A binder for this site on NADH dehydrogenase [ubiquinone] 1 alpha subcomplex assembly factor 3 from Pacificimonas must cover a chemically mixed surface. Short strands and glycine-rich loops expose polar backbone, while a neighboring helix sets positively charged arginines near hydrophobic side chains. All structures and effects described here are computed, and none has been confirmed by experiment.

The target sequence is: MGLQKADAPDGAKLIAGLRGDRFVADGEARAGAFLIWPDGIADVALDDIAALDERVLAPILELDPPRDVILIGSGAAMAWPNMDVLAALRERGLGPEVMDSRAAARTYNLLVAEDRAIAALILPLR

The starting design, a 93-residue minibinder, is: MKEEKFEELKEKAEKAIKEYASDDVKKLAYSVLKALADMFEMIVSSKLSKEEKEEYNSDLDFFETILKKKLPEPLFKPFKEIFDYLRELIKNN

Predicted starting complex, target first:
């Protein structure tokens, strides 16, 4: 279905607003937590940032080129993931940055507009 | 209709991208245009709370600031028209 015919330009995926406590990206208000990067998006099963582990992040850990920054949007308020996960990301050289999800969404859009190798995990605002 | 007007503005922006965008801004322009289409669909499909209106207007201001800085004027102008139209739709929602 056209994988070998990618002549039409595709834009990078951006976060395009809110609907209630859900972020709008890739044509829909995302029902829960999701990963986003310029070329993709993936819903993930994560209700509480404290439960984050590397398996949730799998779609973005091996991207080529490697991400300069991994944004972690913790929801409506700043909250920390398990510190073992942050240490593991740093050991991979993946620069984790934790902030509330609104800040993460804005920072994500900014860095994509600057053509940076970035990915984000975004929890909804609840 | 709102859908016909938005599509007209989107086509105008797409034509401007093909005509005026250098390679280094083309992806950004398409990225924002896709986000604006997503916004349009959300705005017309639902009643927005005061807080949602503020967030959409803030997002539009952010996108406009980025594009004004990075795009040549002939390419920015069609996007400005979309930003203004979406602001009108939000106001009248």

The binder meets the target through its second and third helices. Each design carries mutations of the parent sequence, the best binder so far, and is compared with it.

With Met42 changed to Tyr, the first design is predicted to bind more tightly. The methionine, in the second helix, lies against target Val24 and Glu28, whereas the tyrosine rests on target Arg19. An aromatic ring offers a broad face to an arginine side chain, which may outweigh the loss of a hydrogen bond from binder Asp38 to the backbone of target Gly27. This design becomes the parent sequence.

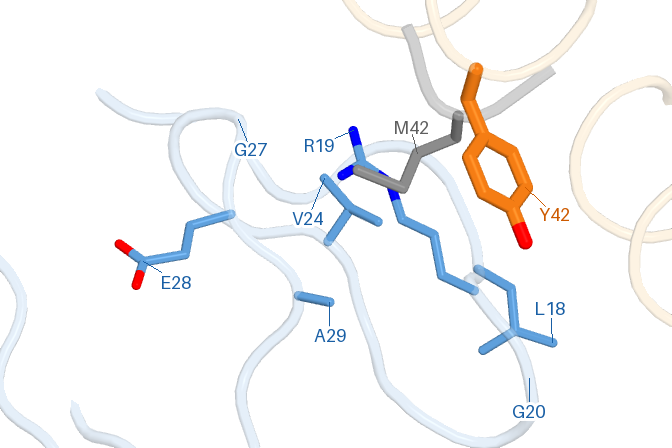
Met42 to Tyr near target Arg19, Val24 and Glu28, with the old side chain in gray, the new one in orange and target residues in blue. Here and below, any dashes link polar atoms that lie close in one sampled model; only those that persist from model to model count as bonds in the text.

Tyr56 to Glu, in the third helix, is strongly disfavored by the calculation. The tyrosine covers target Gly17 and hydrogen bonds to the backbone of target Leu18, but with glutamate no reliable complex emerges. Glycine leaves a strand's surface open, and a flexible, charged side chain probably makes a poor cover for it.

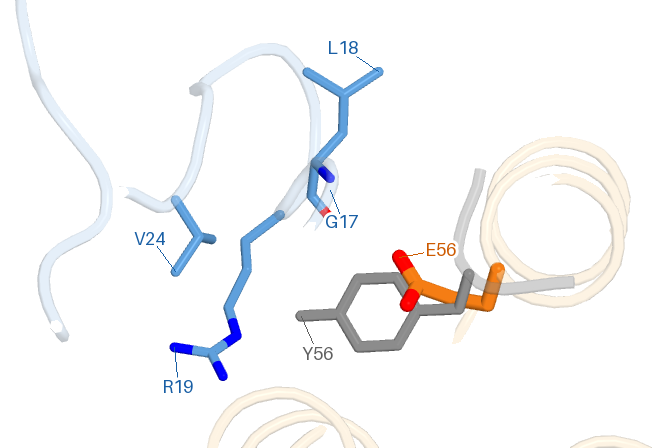
Tyr56 to Glu beside target Gly17, Leu18, Arg19 and Val24.

When Tyr42 is mutated to Arg, predicted binding is greatly reduced. The model no longer places the binder with confidence. Exchanging the ring for a positive charge beside target Arg19 plausibly turns a packing contact into repulsion.

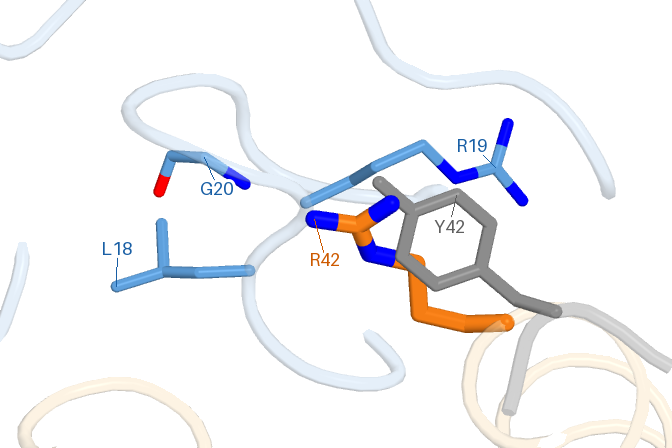
Tyr42 to Arg near target Leu18, Arg19 and Gly20.

Lys34 to Arg together with Met39 to Leu is predicted to bind much more weakly. In the parent sequence, Lys34 forms a salt bridge with target Asp26 and Met39 grazes target Ala16. Both mutations conserve chemical character, yet the binder's placement becomes uncertain. The contacts do not explain this, and neither mutation can be singled out.

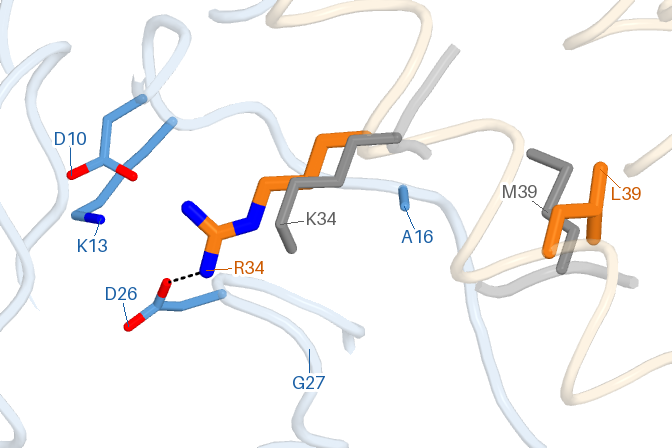
Lys34 to Arg and Met39 to Leu, with target Ala16, Asp26 and Gly27 among the residues drawn.

Lys18 to Arg leaves predicted binding essentially unchanged. Neither side chain makes a lasting target contact from this position in the first helix. Binder Glu51 gains a salt bridge with target Arg102, without evident benefit, and the mutation is not kept.

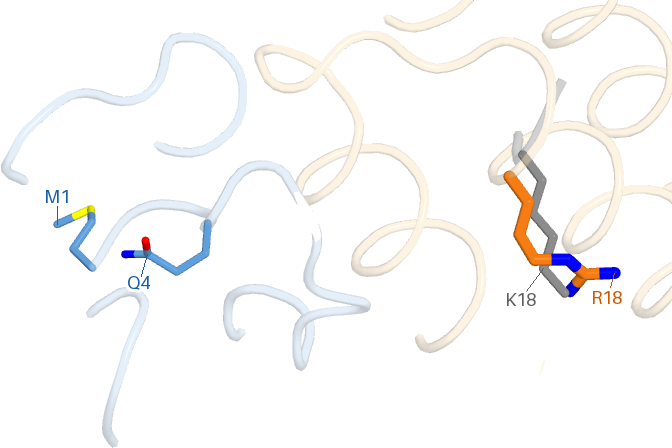
Lys18 to Arg, with target Met1 and Gln4.

For Glu19 to Asp, the calculation shows no real preference. This first-helix position also lies off the interface, so shortening the side chain while keeping its charge probably matters little. The parent sequence stands.

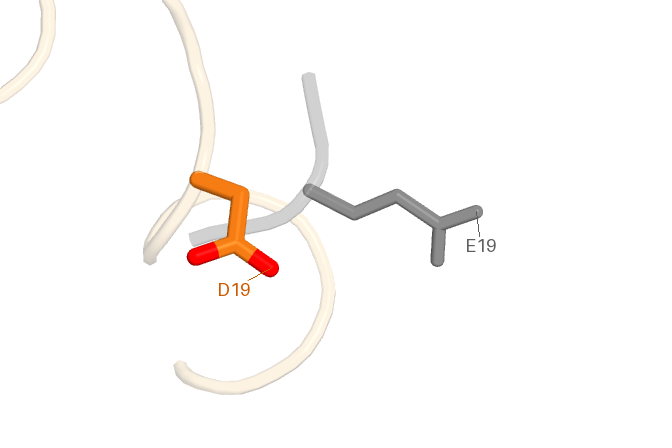
Glu19 to Asp, with no target residue near enough to be drawn.

Combining Lys27 to Tyr with Glu52 to Ser reduces predicted binding. Lys27 lies against target Gly11 and Ala12, and Glu52 hydrogen bonds to the backbone of target Gly20. The mutant adopts a different pose, with Tyr27 against target Asp68 and Ser52 making no persistent contact. Serine may be too short to reach the backbone, but either mutation could cause the shift.

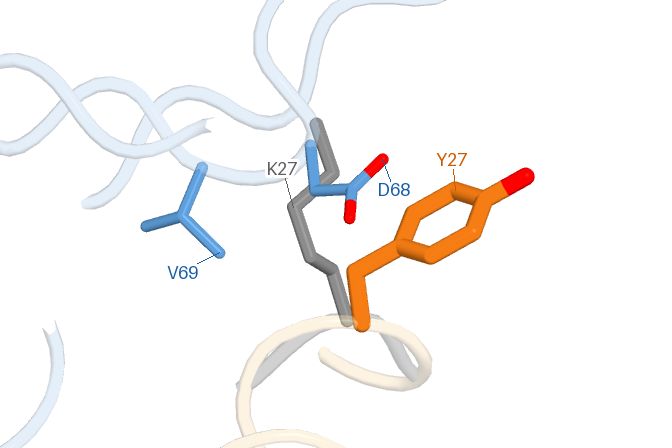
Lys27 to Tyr near target Asp68 and Val69, with the old binder superimposed on the new pose.

Phe62 to Leu is strongly favored by the calculation. The phenylalanine, in the third helix, contacts Asn109 and Leu110 of the target helix, while the leucine settles against target Arg106. Binder Ser58 and Asp59 lose their polar contacts with that arginine, and binder Glu51 gains packing on target Leu18 and a salt bridge with target Arg102. A smaller aliphatic side chain may let the two helices fit together better. Leu62 joins Tyr42 in the parent sequence.

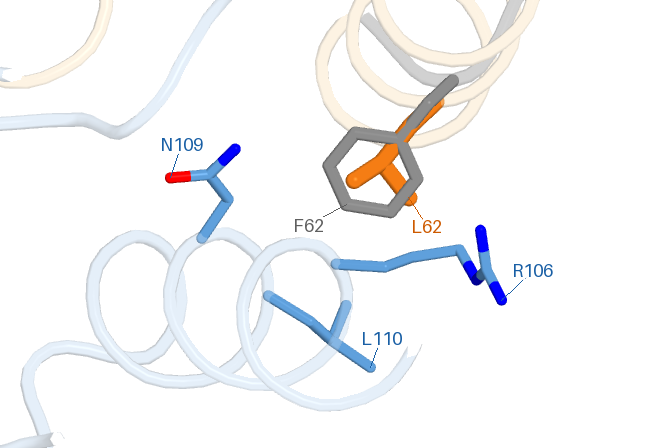
Phe62 to Leu against target Arg106, Asn109 and Leu110.

Mutating Ser58 to Phe gives a design predicted to bind far more weakly. The serine only brushes target Arg106, whereas the ring presses against it. Binder Glu55 gains a salt bridge to this arginine, but binder Met39 leaves target Ala16 and binder Glu51 loses contacts with target Arg102 and Arg126. The added bulk may displace the binder, so a ring beside an arginine is no general recipe.

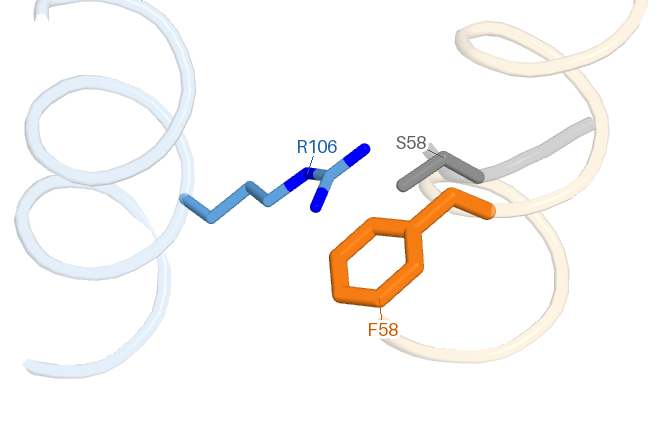
Ser58 to Phe beside target Arg106.

Leu62 to Tyr is disfavored by the calculation. Both side chains lie on target Arg106, and the mutant even regains a hydrogen bond from binder Ser58 to it. The contacts alone do not account for the loss, but leucine now outperforms both aromatic residues tried here, suggesting a preference for a compact side chain.

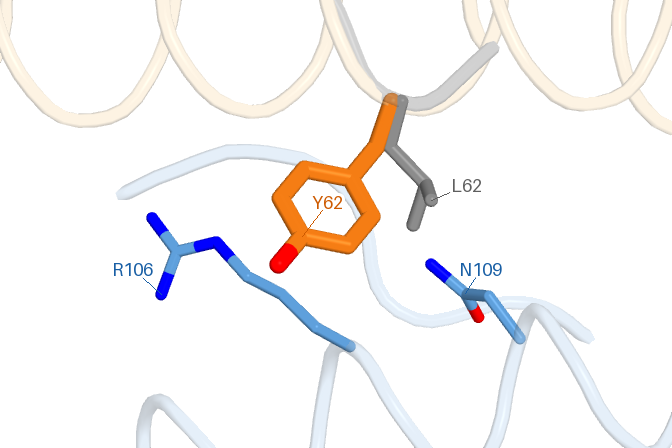
Leu62 to Tyr near target Arg106 and Asn109.

With Leu28 to Asp and Tyr42 to Met, predicted binding is sharply reduced. No dependable pose remains. The first mutation puts a charge where leucine meets the methyl group of target Ala113, and the second removes the ring from target Arg19. Met42 supports a complex in the starting design, which casts suspicion on Asp28, although the effects are not separated.

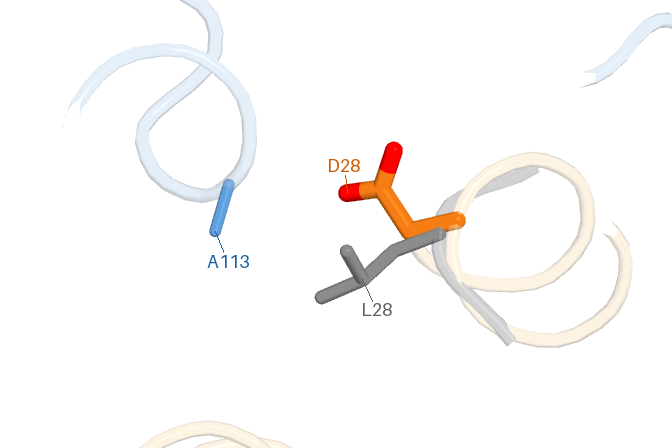
Leu28 to Asp near target Ala113, with the variant superimposed on the earlier design's pose.

The design carrying Tyr42 to Gln is predicted to bind much more weakly. It too lacks a well-defined placement. Glutamine is neutral, so charge repulsion cannot explain every loss at this position. Tyrosine's advantage over methionine, arginine and glutamine more likely comes from its flat ring against target Arg19.

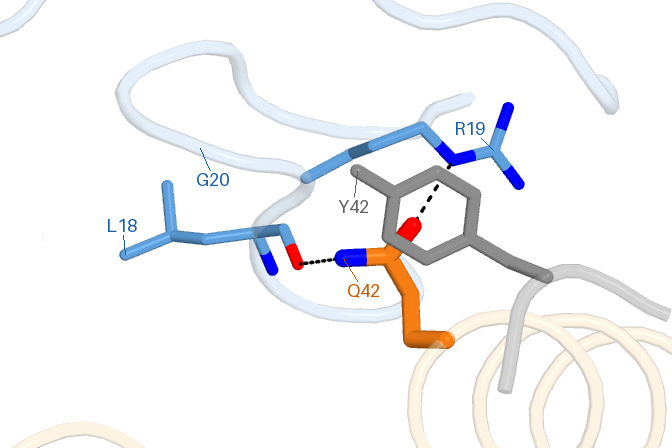
Tyr42 to Gln near target Leu18, Arg19 and Gly20.

Val32 to Leu, paired with Met39 to Leu, is heavily disfavored by the calculation. These second-helix residues contact target Leu14, lightly, and target Ala16, respectively, and the mutant cannot be positioned reliably. Both designs containing Leu39 lose their pose, hinting that unbranched methionine fits better, but each also carries another mutation.

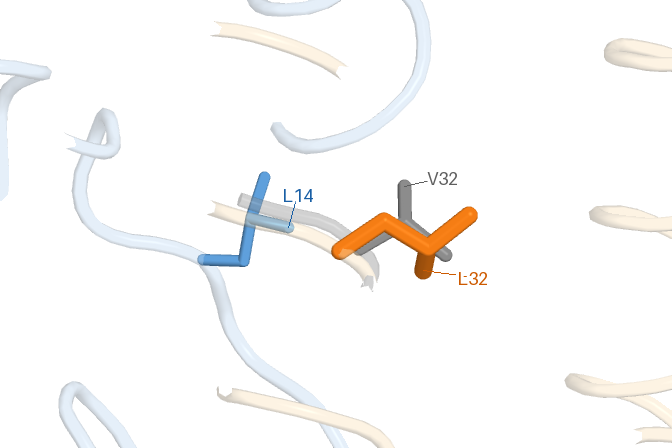
Val32 to Leu near target Leu14, with the variant superimposed on the earlier design's pose.

Tyr56 to Gln greatly reduces predicted binding. Glutamine keeps the hydrogen bond to the backbone of target Leu18 but loses the packing on target Gly17 and Leu18, and binder Met39 and Glu51 also give up contacts. New hydrogen bonds elsewhere do not compensate. The ring's coverage of the strand therefore appears to supply something that hydrogen bonding cannot.

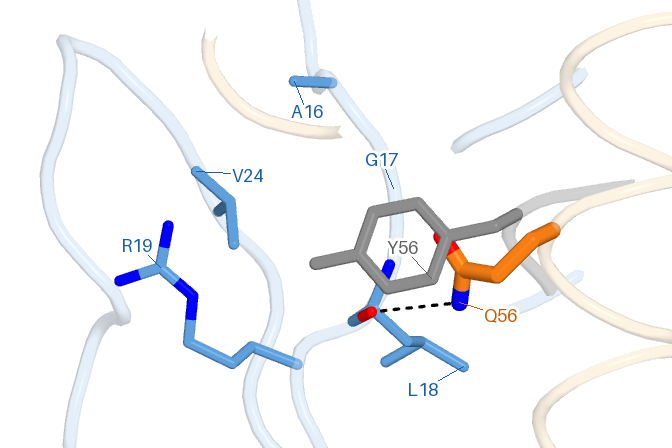
Tyr56 to Gln over the target strand from Ala16 to Arg19, with target Val24.

When Ser31 to Gly is combined with Asp59 to Asn, predicted binding is improved. Ser31 hydrogen bonds to the backbone of target Ala12, whereas glycine only skims that loop, and the backbone of binder Lys27 now bonds to target Ala12. At position 59, the hydrogen bond moves from the backbone of target Gly17 to that of target Ala16, which binder Ala35 now also contacts. Glycine may permit a closer approach, and a neutral amide that can donate hydrogen bonds may suit a strand edge better than a carboxylate. Their contributions cannot be separated, and both enter the parent sequence.

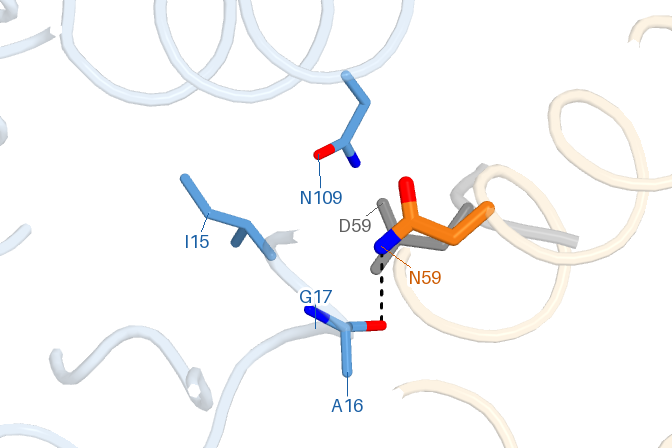
Asp59 to Asn beside target Ile15, Ala16, Gly17 and Asn109.

Tyr30 to Gly with Phe63 to Trp leaves predicted binding about the same. Position 30 trades packing on target Pro9 for a slight touch on target Gly11, while Trp63 keeps phenylalanine's contact with target Leu14 but loses that with target Asn109. Binder Asn59 gains hydrogen bonds to target Asn109 and the backbone of target Ile15, while binder Met39 and Ser58 lose contacts. These changes may cancel, and neither mutation is retained.

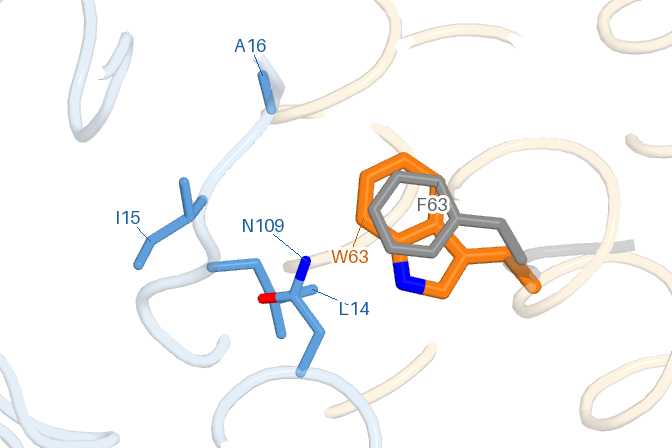
Phe63 to Trp among target Leu14, Ile15, Ala16 and Asn109.

Asp24 to Lys is neither favored nor disfavored to any clear degree. This binder loop position has no stable target contact with either charge, which probably explains the tolerance. The parent sequence keeps Asp24.

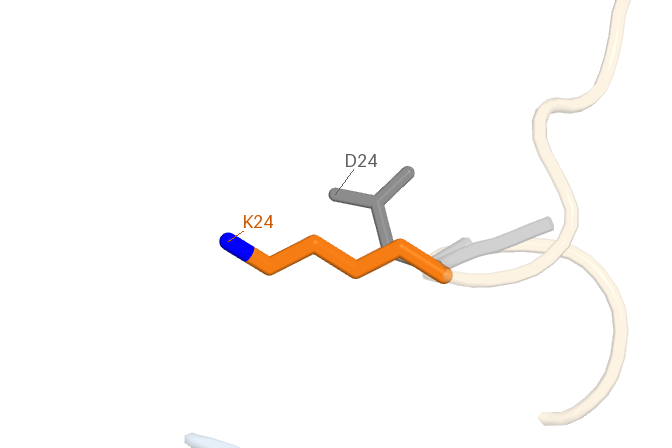
Asp24 to Lys, with no target residue within drawing range.

Pairing Asp24 to Lys with Phe63 to Trp gives essentially unchanged predicted binding. Lys24 stays clear of the target, and Trp63 again lies on target Leu14, with the same changes at binder Asn59, Met39 and Ser58. Since Lys24 alone has little effect, tryptophan seems tolerated without offering an advantage. The pair is not carried forward.

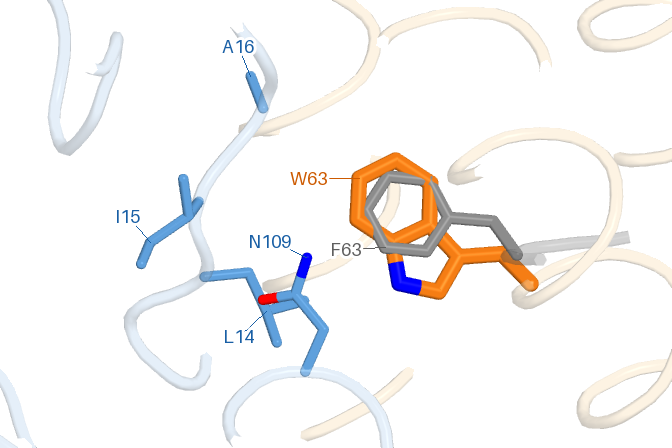
Phe63 to Trp with target Leu14, Ile15, Ala16 and Asn109.

Tyr56 to Glu, now in the current parent sequence, is predicted to bind far more weakly. Here a complex is still modelled, but where tyrosine covers target Ala16 and Gly17 and bonds to the backbone of target Leu18, glutamate makes only glancing contact with that leucine. Binder Tyr42 also loses target Val24 and its hydrogen bond to the backbone of target Ala29, suggesting that Tyr56 helps seat its neighbors.

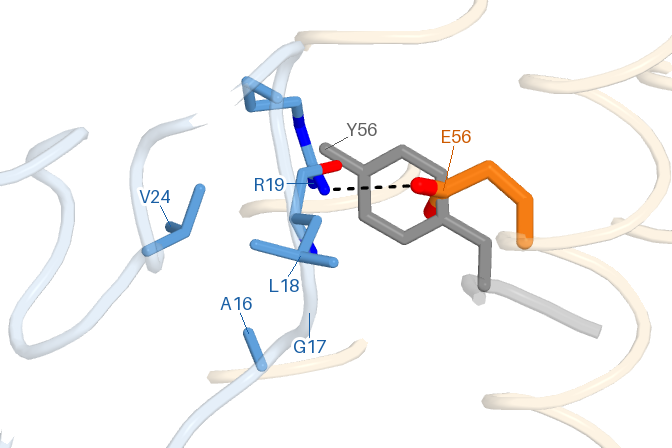
Tyr56 to Glu near target Ala16, Gly17, Leu18, Arg19 and Val24.

The best design overall carries Ser31 to Gly, Met42 to Tyr, Asp59 to Asn and Phe62 to Leu. It is predicted to bind much more tightly than the starting design, with a confidently modelled interface.

Its sequence is: MKEEKFEELKEKAEKAIKEYASDDVKKLAYGVLKALADMFEYIVSSKLSKEEKEEYNSNLDLFETILKKKLPEPLFKPFKEIFDYLRELIKNN

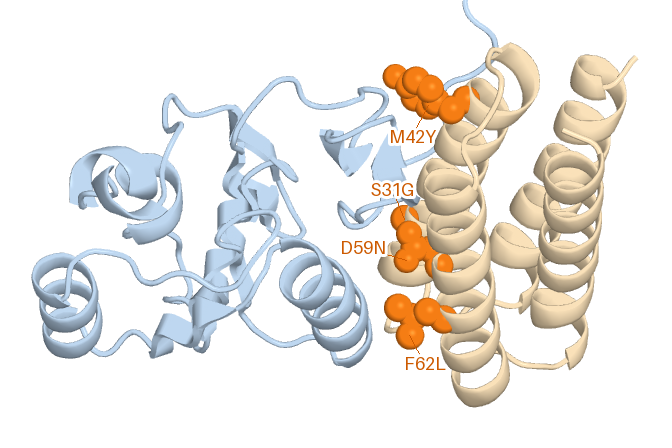
The final complex, with the target in pale blue, the binder in pale orange and side chains that differ from the start as orange spheres.

The predictions favor a binder that covers the target strand from Ala16 to Arg19 with two tyrosines: Tyr56 over the small residues, with a hydrogen bond to the backbone, and Tyr42 against the arginine. Polar or charged replacements are strongly disfavored at both. Facing target Arg106, they favor compact leucine over aromatic rings at binder position 62, and small serine over phenylalanine at 58. Gly31 beside the target loop and Asn59 at the strand edge are favored as a pair. Binder Lys27, Leu28, Val32, Lys34, Met39 and Glu52 are best preserved, although the evidence comes only from double mutations. Binder position 63 accepts either large aromatic residue tried, and the changes at 18, 19 and 24 offer no predicted gain. Throughout, the calculation appears to reward a close fit to the strand and helix more than additional hydrogen bonds or salt bridges.